Target, a co-chaperone DjlA N-terminal domain-containing protein from Pseudomonadota: MTNFFQDLLDDYHSQIDRHNNRPFMEAAMAACSLVAIADGEVSLSERIRVDQILETLDELKVFDPHEAVDIFNEFNQAILKAPKQGREKAIEALRAVSNNQESASLLIRICVAISEAEGGKSLVDQIEIVMLCSLLGVKPEHCGLYVDDDPTDILAQGEKQDTPPES

Starting binder, a nanobody: QVQLQESGGGLVQAGGSLRLSCAASGSIPSDAVMGWYRQAPGKQREFVAISDQWAKLRAGSVKGRFTISRDNAKNTVYLQMNSLEPEDTAVYYCNVRSLSTEYWGQGTQVTVSA

The site is largely helical. The target presents a hydrophobic surface (Ile91, Leu123, Ile127, Val130, Met131, Leu132, Leu135), charged side chains (Lys84, Arg87, Glu88, Glu128), and loops around Val138 and Asp148. Numbering is sequential along each chain and follows no antibody scheme.

All structures and outcomes here are computed, and none is measured. Each variant edits the baseline, the best binder so far, and is compared with it.

## Variant 1

Asp52→Arg + His at position 58 (Arg58→His) alters CDR2. Asp52 grazes target Val130 and Ser134, while Arg58 forms a salt bridge with target Asp149.

One would expect this variant to bind far more weakly than the starting design, which remains the baseline. No reliable pose emerges. Losing the bridge or crowding position 52 could be responsible.

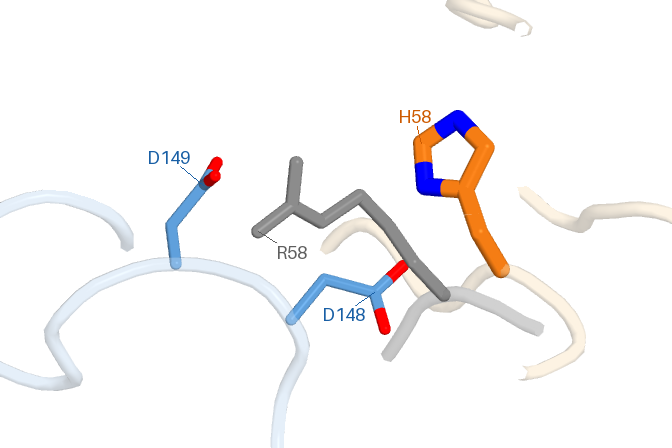
Arg58→His near target Asp148 and Asp149, with the old side chain gray, the new one orange and target residues blue. Here and below, any dashes link polar atoms that lie close in one sampled model; the text counts only contacts that most of the models share.

## Variant 2

Val33→Trp + Leu99→Gln spans CDR1 and CDR3. Val33 rests on target Met131. Leu99 lies among target Ile91, Glu128, Met131, Leu132 and Leu135, its backbone hydrogen-bonded to Arg87.

Modelled with the target, this is seemingly a much weaker binder, and it is dropped. Its placement is uncertain, but polar glutamine probably suits that greasy patch poorly, and tryptophan may not fit.

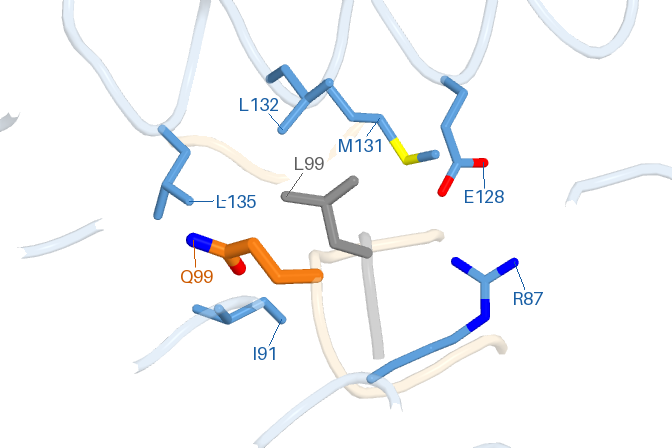
Leu99→Gln, overlaid on the earlier pose, with target Ile91, Met131, Leu132 and Leu135.

## Variant 3

Asp52→Ala + Ser100→Val replaces two lightly engaged residues. Asp52 skims target Val130 and Ser134, and Ser100 skims target Lys84, Arg87, Glu88 and Ile91.

The prediction: a better binder, and the new baseline. The pose shifts, and Val100 settles against target Lys84, Arg87 and Glu88, while Ala52 makes only faint contact. Either added packing or removing a charge beside target Val130 may help.

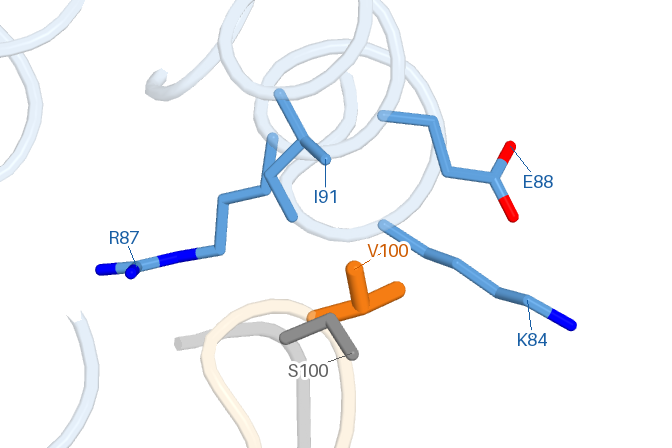
Ser100→Val with target Lys84, Arg87, Glu88 and Ile91.

## Variant 4

In Gln53→Ile + Ser98→Thr, the old residues only brush target Ser134 and Met131, respectively.

Under these edits, predicted affinity falls sharply, and the baseline stays. The new side chains make the same slight contacts, but the binder moves, parting its Asp31 from target Leu135 and its Thr101 from target Lys84. The local contacts do not explain the fall.

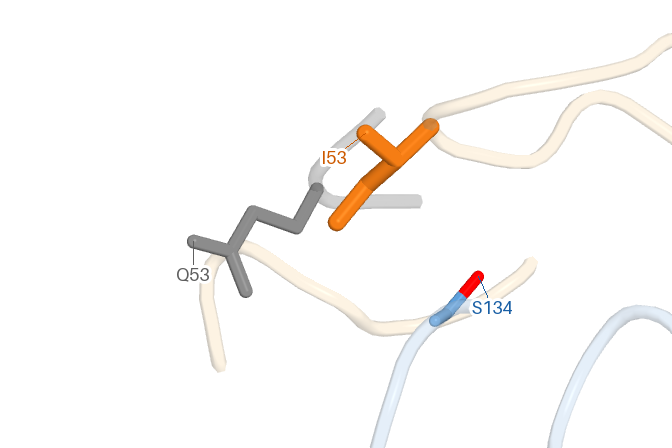
Gln53→Ile beside target Ser134.

## Variant 5

The edits are Val33→Gly + Trp54→Tyr + Arg58→Tyr. Val33 contacts target Met131, Trp54 covers target Gly137 through Pro140, and Arg58 now merely grazes target Ile154.

This variant shows better predicted binding and becomes the baseline. In a shifted pose, Tyr54 reaches target Cys133 and Ser134, and binder Gln53 gains a backbone hydrogen bond to that serine. Gly33 and Tyr58 make little contact. Smaller residues at 33 and 54 may let the loops settle against the helix, though no edit is isolated.

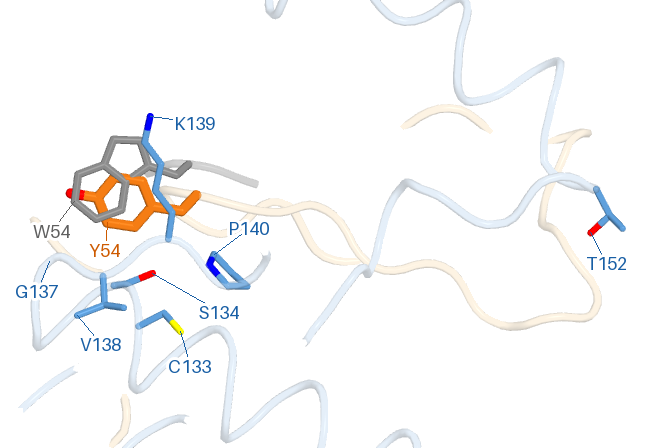
Trp54→Tyr with target Cys133, Ser134 and Gly137 through Pro140.

## Variant 6

Lys56→Tyr + Leu57→Tyr + Leu99→Ser spans CDR2 and CDR3. Lys56 brushes target Val147, Asp148 and Glu159. Leu57 sits against target Gln126, Ile127, Val130 and Val147, and Leu99 occupies its hydrophobic patch.

With these edits, the binder is expected to bind much less tightly, so none is kept. Both tyrosines find packing and hydrogen bonds, but Ser99 loses target Met131, Leu132 and Leu135, which plausibly outweighs those gains.

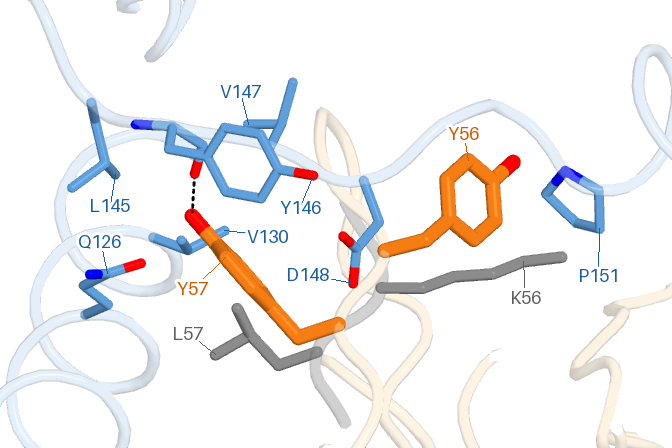
Leu57→Tyr + Lys56→Tyr with target Gln126, Val130, Tyr146, Asp148 and Pro151.

## Variant 7

Tyr54→Gly + Leu57→Gly changes CDR2, where Tyr54 contacts target Cys133, Ser134, Gly137, Lys139 and Pro140, and Leu57 spans target Ile127, Val130 and Val147.

One would expect far weaker binding than from the baseline, which stands. No dependable pose is found. Two glycines probably remove packing surface and leave the loop too flexible.

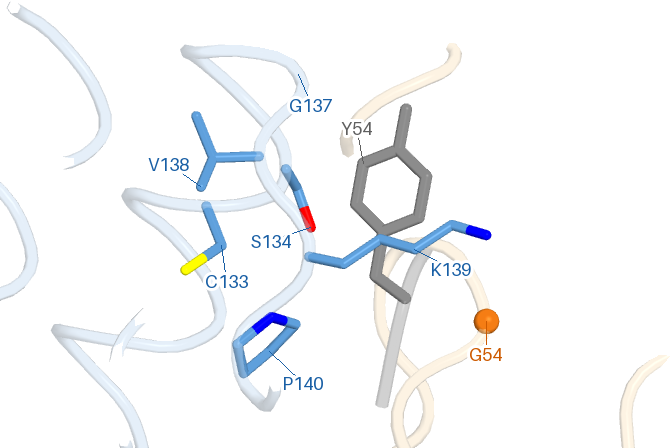
Tyr54→Gly, overlaid on the earlier pose, with target Cys133, Ser134, Lys139 and Pro140.

## Variant 8

The edits are Gly33→Arg + Lys56→Arg + Val100→Pro. Gly33 lies near target Met131 and Lys56 near target Asp148, while Val100 contacts target Lys84, Arg87, Glu88 and Ile91.

The modelled variant appears to be a much weaker binder and is set aside. It cannot be placed with confidence. Arginine may crowd position 33, or proline may distort CDR3.

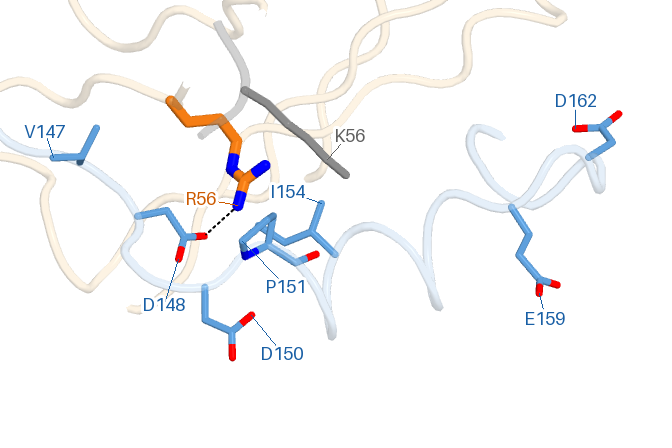
Lys56→Arg with target Val147, Asp148, Asp150 and Glu159.

## Variant 9

Asp31→Val + Gly33→Tyr alters CDR1. Asp31 leans on target Ser134 and Leu135, and Gly33 scarcely meets target Met131.

The prediction: a far worse binder, leaving the baseline unchanged. Tyr33 contacts target Met131 and hydrogen-bonds to its backbone, but Val31 loses target Leu135, and binder Gln53 loses its bond to target Ser134. The ring may wedge the binder into a poorer pose.

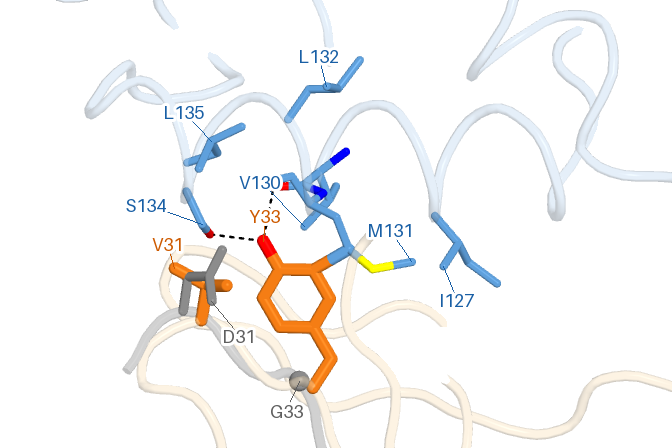
Gly33→Tyr + Asp31→Val with target Met131, Ser134 and Leu135.

## Variant 10

The edits are Gln53→Ile + Ser98→Thr + Val100→Ser. Gln53 bonds through its backbone to target Ser134, Ser98 grazes target Met131, and Val100 meets target Lys84, Arg87, Glu88 and Ile91.

Under these edits, computed affinity goes up, and all three enter the baseline. The pose shifts, Ile53 keeps the backbone bond, Thr98 stays peripheral, and Ser100 rests only on target Arg87. These contacts do not explain the gain. The first two edits fare badly in variant 4, so their effect may depend on Ser100 or on the edits from variant 5.

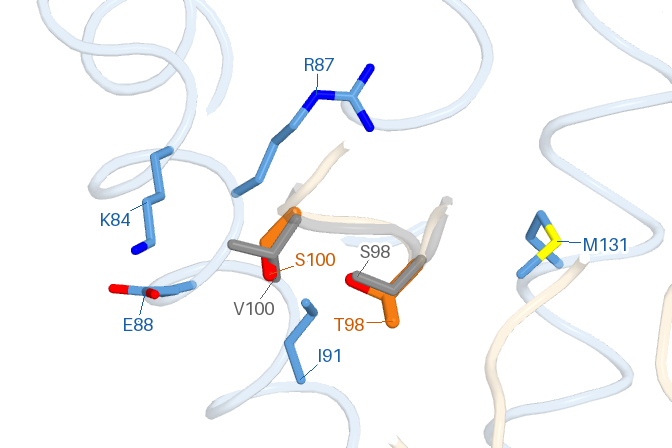
Val100→Ser + Ser98→Thr with target Lys84, Arg87, Glu88, Ile91 and Met131.

## Variant 11

In Ile50→Val + Lys56→Phe + Arg97→Asp, Ile50 skims target Ile127 and Met131, and Lys56 skims the target's Asp148 loop. Arg97 forms a salt bridge with target Glu128 and contacts Met131, close to the target's like-charged Arg87.

This variant shows much poorer predicted binding and is discarded. Val50 has no stable contact, Phe56 reaches target Asp150 and Pro164, and Asp97 loses the bridge. Charge reversal near target Glu128 is a likely contributor.

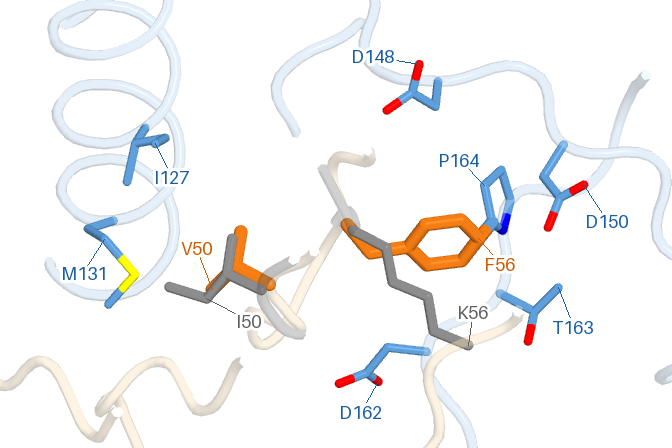
Lys56→Phe + Ile50→Val with target Ile127, Met131, Asp150 and Pro164.

## Variant 12

The edits are Leu57→Ala + Ser100→Gly + Thr101→Val. Leu57 nestles among target Gln126, Ile127, Val130 and Val147. Ser100 touches target Arg87, and Thr101 target Lys84.

With these edits, the binder is expected to hold far less tightly, and the baseline stays. The pose shifts, and none of the new residues makes firm contact. Alanine is probably too short to span the target's helix and loop as leucine does.

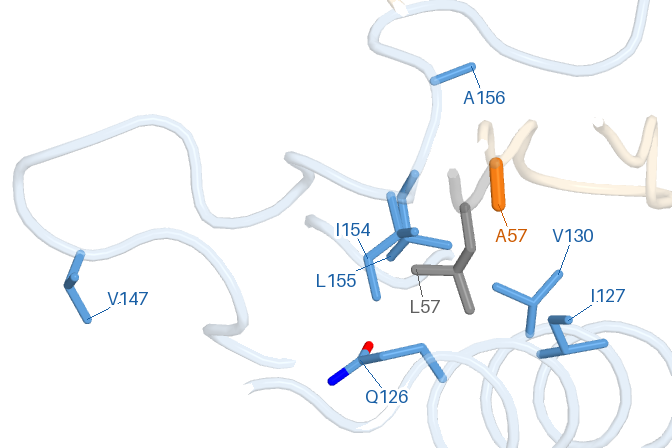
Leu57→Ala with target Gln126, Ile127, Val130, Val147 and Ile154.

## Variant 13

In Asp31→Ser + Tyr54→Ser + Thr101→Ala, Asp31 contacts target Ser134 and Leu135, Tyr54 covers target Cys133, Ser134 and Gly137 through Lys139, and Thr101 meets target Lys84.

One would expect weaker binding, so the baseline holds. Ser54 hydrogen-bonds to target Val130 and Ser134 but leaves the loop, Ser31 retains only target Leu135, and Ala101 disengages. The new hydrogen bonds apparently cannot replace the lost packing.

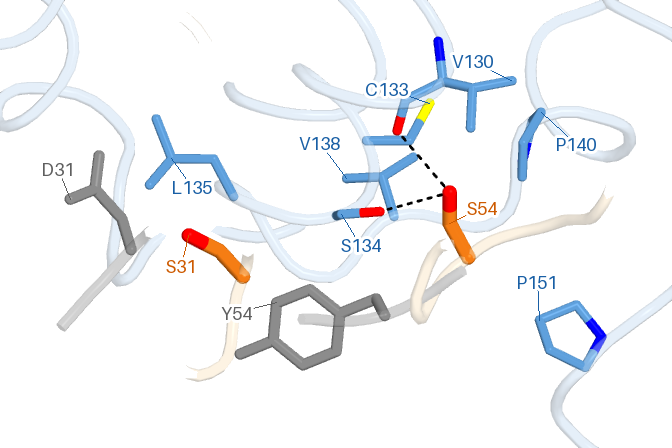
Tyr54→Ser + Asp31→Ser with target Val130, Cys133, Ser134 and Leu135.

## Variant 14

Tyr54→Trp + Ala55→Val changes neighbours in CDR2. Tyr54 links the target's Cys133 and Ser134 to the following loop, while Ala55 sits against target Val130, Pro140 and Val147.

Modelled in the complex, this is seemingly a weaker binder and is not kept. After a shift, Trp54 rests only on target Lys139 and Pro140, and Val55 loses target Val147. The extra bulk may lift CDR2 from the helix.

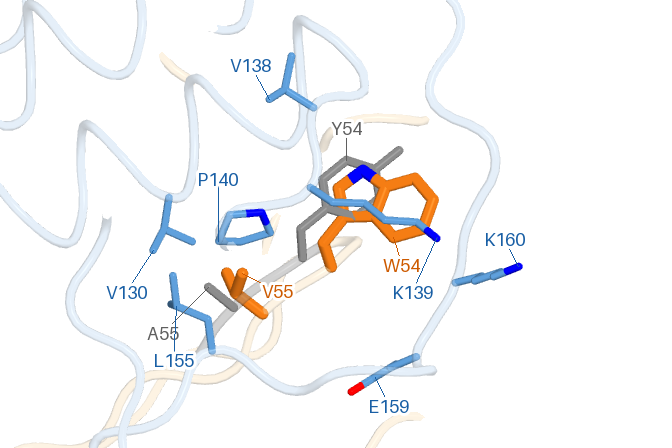
Tyr54→Trp + Ala55→Val with target Val130, Lys139 and Pro140.

## Variant 15

The edits are Asp31→Lys + Leu99→Ala + Ser100→Tyr. Asp31 touches target Ser134 and Leu135, Leu99 lies against target Ile91, Met131, Leu132 and Leu135, and Ser100 meets target Arg87.

The prediction: a much worse binder, so nothing carries forward. Lys31 bonds to the backbone of target Leu135, and Tyr100 finds target Glu88 and Ile91. Ala99 keeps its backbone bond but loses the same hydrophobic partners as Ser99 in variant 6, suggesting that leucine's reach matters.

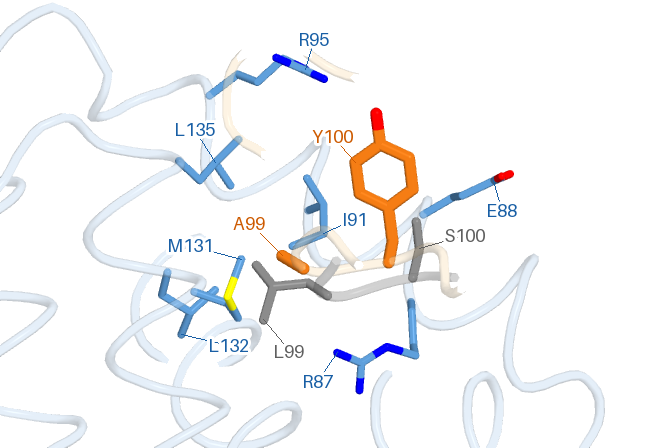
Leu99→Ala + Ser100→Tyr with target Arg87, Glu88, Ile91, Met131 and Leu135.

## Variant 16

In Gly33→Ala + Ala55→Gly + Thr101→Asp, Gly33 grazes target Met131, Ala55 contacts target Val130, Pro140 and Val147, and Thr101 touches target Lys84.

Under these edits, predicted affinity goes down, and the baseline remains. Asp101 forms a salt bridge with target Lys84 but approaches like-charged Glu88. Ala33 gains target Met131 as binder Arg97 loses it, and Gly55 gives up its packing. Any of these changes could contribute.

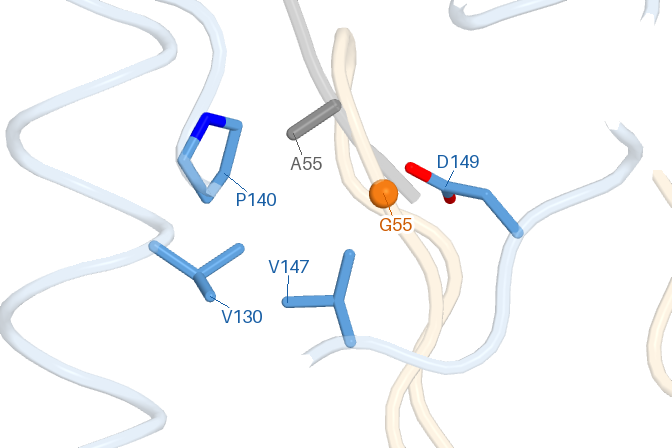
Ala55→Gly with target Val130, Pro140, Val147 and Asp149.

## What the predictions favor

The best design is variant 10, predicted to bind far better than the start, with a confidently modelled interface. It carries Val33→Gly + Asp52→Ala + Gln53→Ile + Trp54→Tyr + Arg58→Tyr + Ser98→Thr.

Its sequence: QVQLQESGGGLVQAGGSLRLSCAASGSIPSDAGMGWYRQAPGKQREFVAISAIYAKLYAGSVKGRFTISRDNAKNTVYLQMNSLEPEDTAVYYCNVRTLSTEYWGQGTQVTVSA

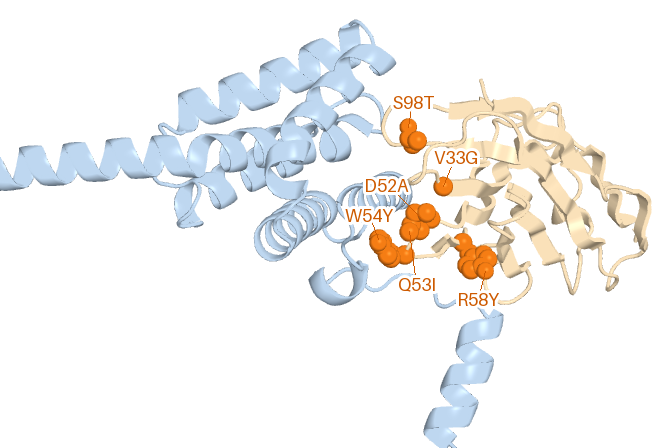
The final complex, with the target pale blue, the binder pale orange and side chains that differ from the start as orange spheres.

Every variant combines edits, so individual preferences are inferences. The predictions favor two leucine anchors on the binder: Leu99 against target Ile91, Met131, Leu132 and Leu135, and Leu57 against target Ile127, Val130 and Val147. They also favor binder Tyr54 across the helix end at target Ser134, and a positive Arg97 opposite target Glu128. In the framework, Phe47 covers target Leu123 and Ile127, and Lys63 pairs with target Asp148, though neither is varied.

Around these anchors, the predictions prefer small binder residues, with glycine at 33 and alanine at 52 and 55, and retention of Asp31 and Thr101. Positions 53, 98 and 100 appear to depend on context. They disfavor bulk at 33, an acid at 97, and shortening either leucine or Tyr54, even when new hydrogen bonds or salt bridges appear in exchange.